Shaping a nanobody against a DUF3148 protein

A glutamate in a short loop rich in glycine, flanked by nearby prolines, marks this site on the DUF3148 domain-containing protein from Cyanobacteriota. Beside the loop, strands offer hydrophobic side chains and backbone groups for hydrogen bonding.

The target sequence is: MSQSERIRVGDRVKILQPDYVAERMGVVVSPEELPGGQTTGRWIIQVDAEDILLSLTPQEFEVLS

The starting nanobody is: QWQLVESGGGLVQAGGSLRLSCTASGFDGDIYASGWYRQTAGNEREWVAWIIRSGTTLYADSVKGRFTISRDNAKNTVYLQMNSLKPEDTAVYYCAAFAREYDSHVFYRYWGQGTPVTVSS

Computed backbone of the complex, before any changes:
């Protein structure tokens, strides 16, 4: 199934990279957008129990079912 | 050192309105999202509203239809218009922003000092 591109706002994720947050859980907040509105192909992830957002590629996290 | 500065809090009767402001002062970087949280004594801060880079707005269910978040990029300021206020809206309201240094893929959440809002019955 080639559905890995179907990342949705609100999806629960496991973070794979970078190493200092690897294996942490999070939630998809939005696709990343430049100031002009163009998306970057990256996703903004809020890391559970942390005051951070990460800009990650689809290869840097795994959507949980 | 940069900071978020809130203003506009105060005492208001139920059914009334207040407009909160939050200005990012001295920041040389990138803010992806900003918004408002609120906190009552003995509880964790509760998310109220976000505005993200695209201009998309998001609201907690408890405030939808009554509160409106907006942004003035020329003034580096975010507003929360609070209408139809209820006593349960009484809280300290904190501005928050997720911001990064240039080229980082990590945005950190920064807090203002808070502005108290009291809604009397």

All structures and binding effects here are computed, and none is measured. Numbering runs sequentially along each chain, without an antibody scheme. Swaps always change the binder, and each round is compared with the reference, the best design so far.

Round 1 makes R53G and Y108H, and predicted affinity holds about level. In CDR2, R53 hydrogen-bonds to the backbone of target E33, which glycine only grazes. In CDR3, Y108 rests on target I52, whereas histidine just brushes it and D51. Binder W50 gains packing against target V29 and Q46, perhaps compensating. The starting design remains the reference.

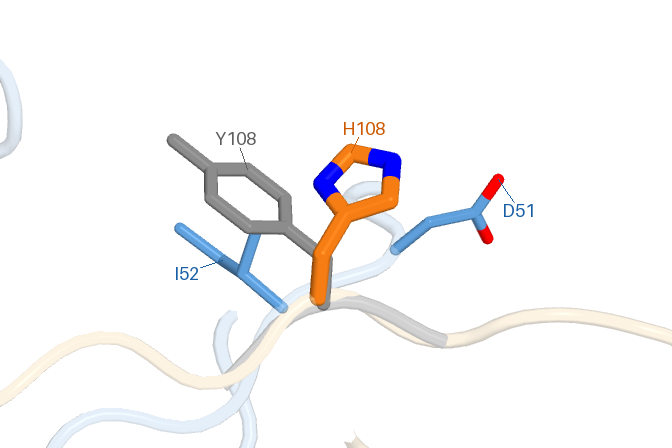
Y108H, with the old side chain gray, the new one orange, and target D51 and I52 blue. In every panel, a dashed line is a polar contact in that particular model; the description keeps to bonds found in a majority of the models.

Round 2 combines D103G, F107Y and Y108H in CDR3, and ranks worse. Originally D103 has no steady partner, F107 pairs backbones with target L53 and lies against it, and Y108 meets target I52. The variant cannot be placed reliably, so contacts do not explain the decline.

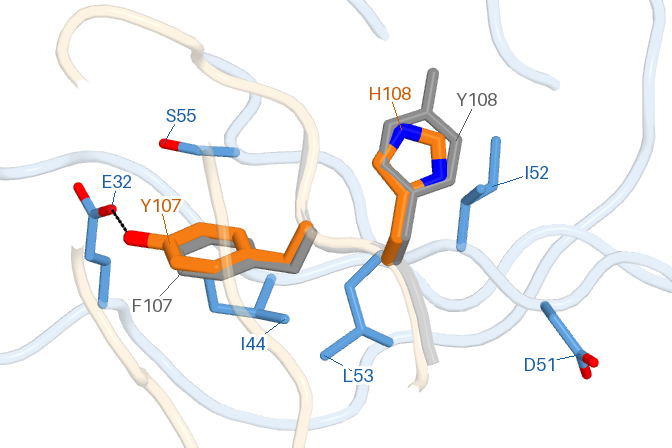
F107Y and Y108H near target E32, I44, I52 and L53.

With R100H and R109H in round 3, predicted affinity falls sharply. These CDR3 arginines form salt bridges to target E32 and D51, respectively. Histidine is shorter and mostly neutral, so lost charge pairing is a plausible cause, although the new geometry is uncertain.

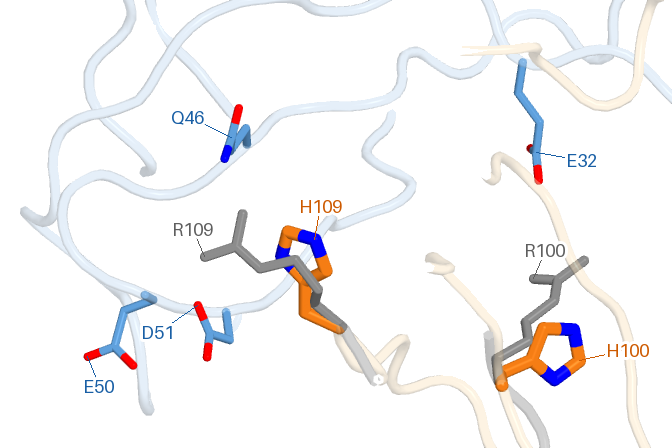
R100H and R109H, overlaid on the reference pose, with target E32 and D51.

Round 4 tries Y32N, Y108L and R109N, and ranks far worse. In CDR1, Y32 hydrogen-bonds to target S30 and the backbone of P31 and E33, while leaning on E32 and I44. Asparagine probably cannot span that surface, or replace the charge of binder R109. No dependable pose emerges to test either idea.

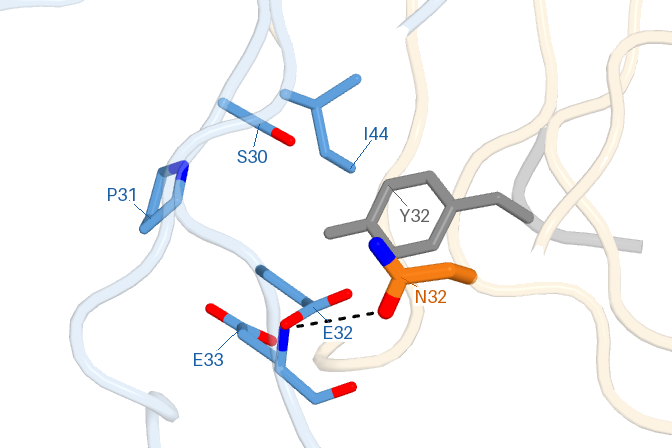
Y32N among target S30, P31, E32, E33 and I44.

Round 5 pairs Y32R with F98Y, and predicted affinity decreases greatly. In CDR3, F98 sits against target I52 and L53. An added hydroxyl may suit those greasy neighbors poorly, as may arginine near target I44, but the model gives no clear placement.

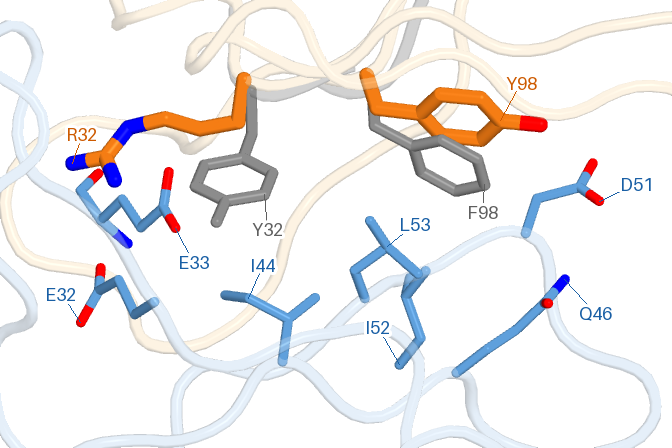
Y32R and F98Y, overlaid on the reference pose, with target E32, I44, I52 and L53.

Y32R, H105W and R109T make up round 6, which ranks far worse. H105 in CDR3 touches target R42 and S55 and pairs backbones with the latter. Tryptophan adds bulk there, and threonine cannot form a salt bridge to target D51. With the pose unresolved, any of the swaps could be responsible.

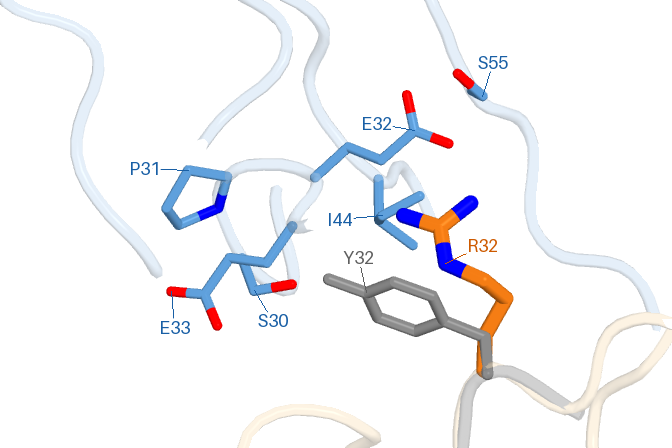
Y32R, overlaid on the reference pose, with target S30 through E33, I44 and S55.

Round 7 joins Y32R to H105L and Y108N, and predicted affinity falls steeply. Rings that met target I44, R42 and I52 all disappear, and the new contacts are unknown. Arginine at binder position 32 is a recurring suspect, but has not been tested alone.

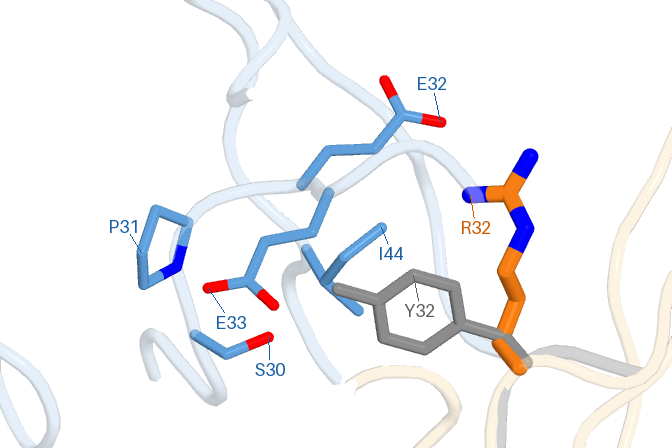
Y32R, overlaid on the reference pose, beside target P31, E32, E33 and I44.

In round 8, R53Y and R100S rank worse. The new tyrosine leans on target P35 instead of bonding to the E33 backbone, and serine gives up the salt bridge to target E32. Binder Y32 also loses its bond to target E33, and binder V106 its contact with target I52. The added packing apparently cannot cover these losses.

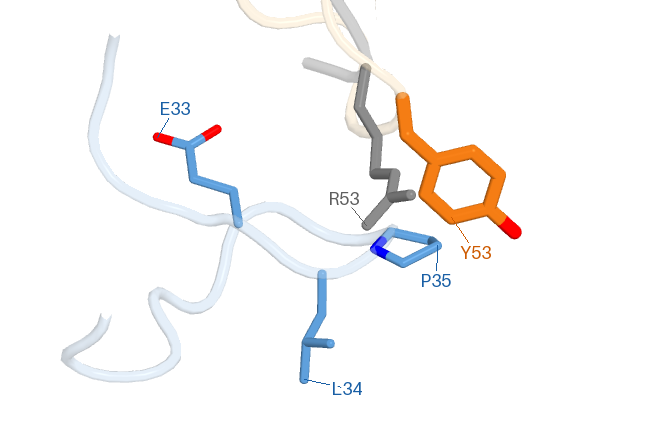
R53Y beside target E33, L34 and P35.

Round 9 introduces Y32W and R109F, with a large decrease in predicted affinity. Tryptophan stays aromatic but lacks tyrosine's hydroxyl, and phenylalanine offers target D51 no positive charge. Either might matter, though no trustworthy structure shows how.

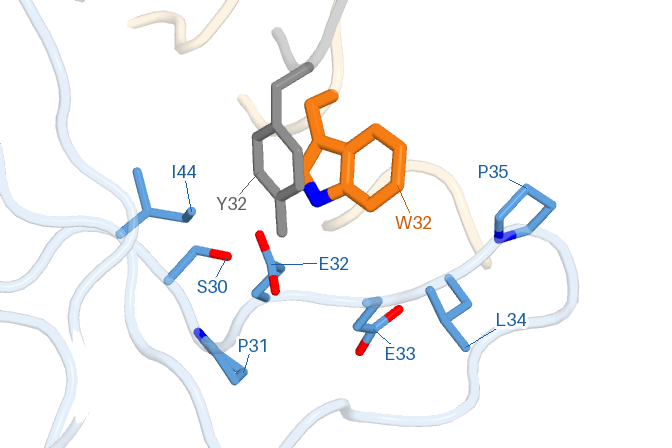
Y32W with target S30 through P35 and I44.

Round 10 makes F98I and F107Y, and predicted affinity rises sharply. Where F98 met target I52 and L53, I98 meets target V29. Y107 retains the backbone pairing with target L53, now lies against E32 and I44, and hydrogen-bonds to E32. A tyrosine suits such a boundary, offering a ring to the hydrocarbon and a hydroxyl to the acid.

Elsewhere, binder W47, W50 and L58 gain contacts with target V9, the V29 backbone and P31, respectively. Binder V106 leaves target L54, and R109 loses its backbone bond and packing with target D51. This suggests that the nanobody settles differently. Since F107Y also appeared in round 2, its value may depend on its companions. Both swaps enter the new reference.

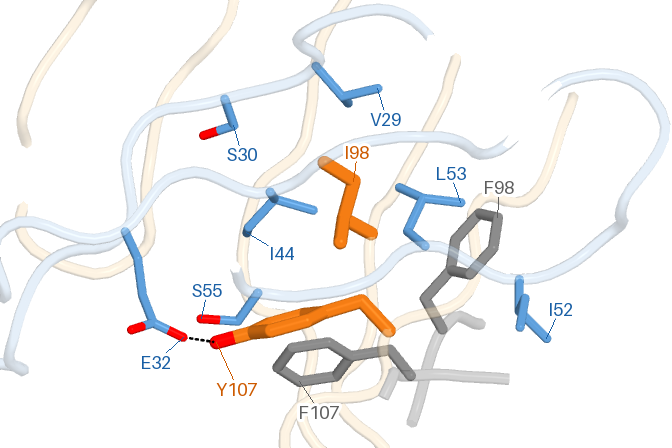
F98I and F107Y with target V29, E32, I44, I52 and L53.

Round 11 adds I52F and V106I, and ranks far worse. The binder's I52, in CDR2, rests on target E33, while V106 rests on the target's own I52. Both replacements are larger, so crowding is possible, but the variant's position is too uncertain to tell.

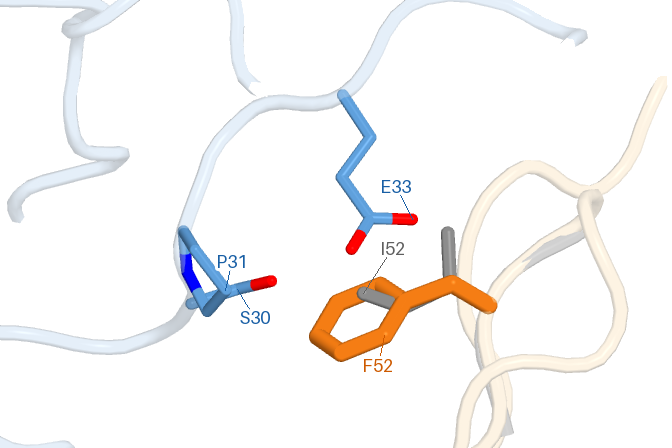
I52F, overlaid on the reference pose, with target S30, P31 and E33.

After S54N and T56K in round 12, predicted affinity falls a long way. Both original CDR2 residues hydrogen-bond to target E33. Their small hydroxyl side chains may fit around a carboxylate better than an amide or a long lysine, despite lysine's attractive charge. No reliable pose confirms this.

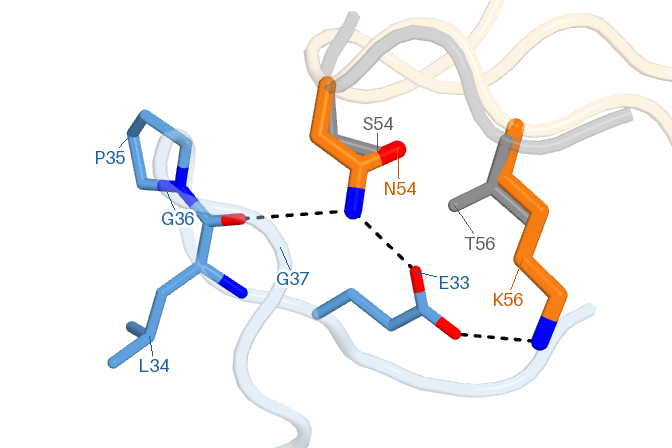
S54N and T56K along target E33 through G37.

Round 13 tests T56Y, L58V and H105L, which rank far worse. Tyrosine puts bulk where threonine bonded to target E33, valine shortens the side chain that reached target P31, and leucine replaces the ring against target R42 and S55. The arrangement is unresolved, leaving the cause open.

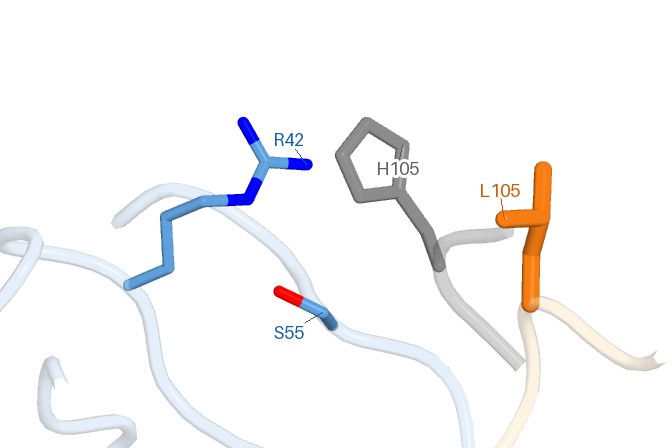
H105L, overlaid on the reference pose, with target R42 and S55.

Round 14 brings Y32M, I52L and R53T, and predicted affinity increases. Methionine surrenders tyrosine's bonds to the target backbone but lies along E32, E33 and I44. Leucine keeps contact with target E33 and adds P31. Where R53 had no steady partner in the reference, T53 bonds through its backbone to target E33 and nestles against P35 and G37.

Binder S54 also gains a backbone bond to target E33 and contact with G37, and Y107 gains packing on target L53. In exchange, binder T56 loses its bond to target E33, and H105 its packing on target R42 and S55. A closer fit around the loop seems to outweigh these losses. All three swaps are carried forward, with the credit shared.

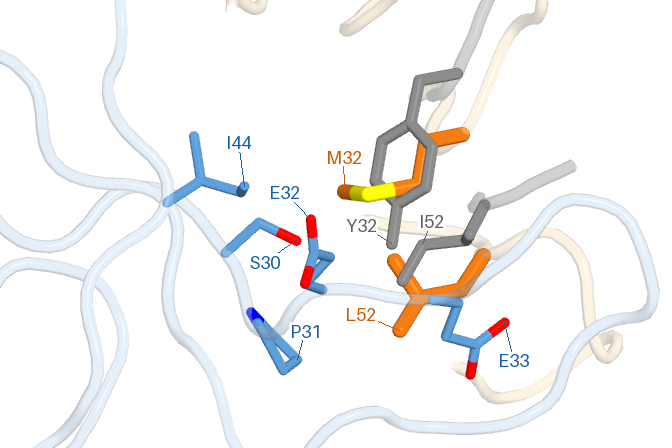
Y32M and I52L with target P31, E32, E33 and I44.

Round 15 applies D30E, M32Y and V106I, and ranks far worse. In CDR1, D30 touches target P35, but the longer glutamate finds no lasting partner. Isoleucine at 106 only skims target I52, L53 and L54. Tyrosine recovers its bonds to the backbone of target P31 and E33, yet binder T53 loses its hold on the loop. Restoring attractive bonds in one place evidently need not improve the whole fit.

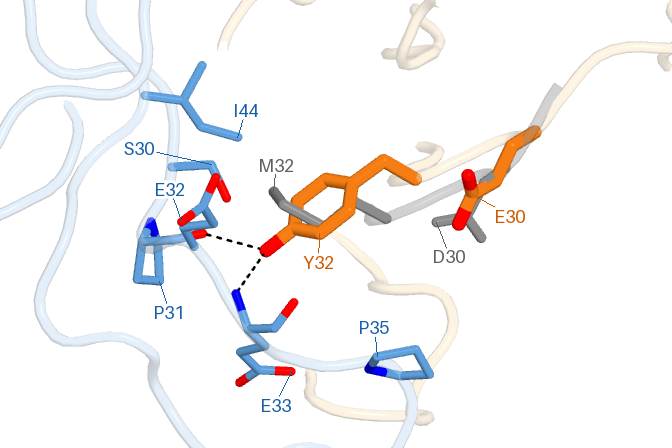
M32Y and D30E with target P31, E32, E33, P35 and I44.

In round 16, W50E, L52N and T56Y bring a steep fall in predicted affinity. W50 covers target V9 and bonds to the V29 backbone, L52 meets target P31 and E33, and T56 hardly reaches E33. Polar replacements for tryptophan and leucine probably sacrifice packing, although the variant has no settled pose.

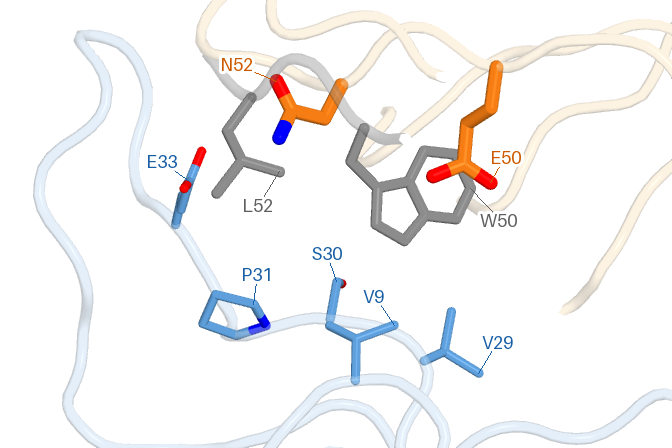
L52N and W50E with target V9, V29, P31 and E33.

The best design overall comes from round 14. It carries Y32M, I52L, R53T, F98I and F107Y, ranks far better than the start, and has a confidently predicted interface.

Its sequence is: QWQLVESGGGLVQAGGSLRLSCTASGFDGDIMASGWYRQTAGNEREWVAWILTSGTTLYADSVKGRFTISRDNAKNTVYLQMNSLKPEDTAVYYCAAIAREYDSHVYYRYWGQGTPVTVSS

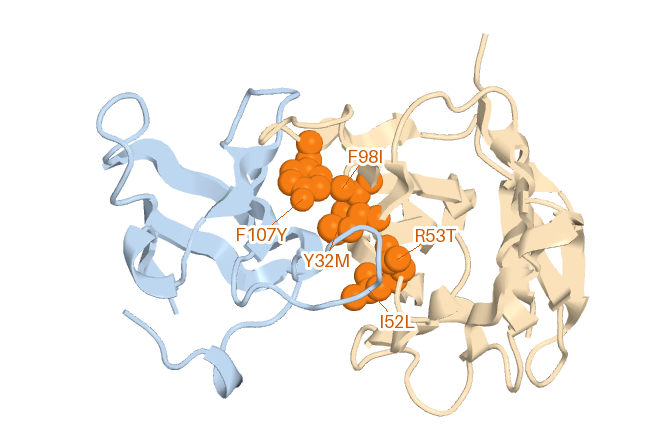
The final complex, with the target pale blue, the binder pale orange and the changed side chains as orange spheres.

For this target, the predictions favor a binder that fits closely around E33 and its loop. That means small hydrogen-bonding residues at binder positions 53 and 54, a short aspartate at 30, and methionine and leucine at 32 and 52 for packing. Along the strands, they favor binder Y107, which pairs with target L53 and bonds to E32, together with an aliphatic I98 against target V29. Binder W47 and W50 cover target V9, while V106 and Y108 cover target I52. Binder R100 and R109 end up donating hydrogen bonds to the target's E33 backbone and Q46, and framework D61 forms a salt bridge with target R8.

The predictions disfavor combinations that remove those arginines, enlarge binder positions 54, 56 or 106, put an aromatic ring at 52, or make 50 and 52 polar. Because every swap came with others, these preferences are firmer for the combinations than for any single residue.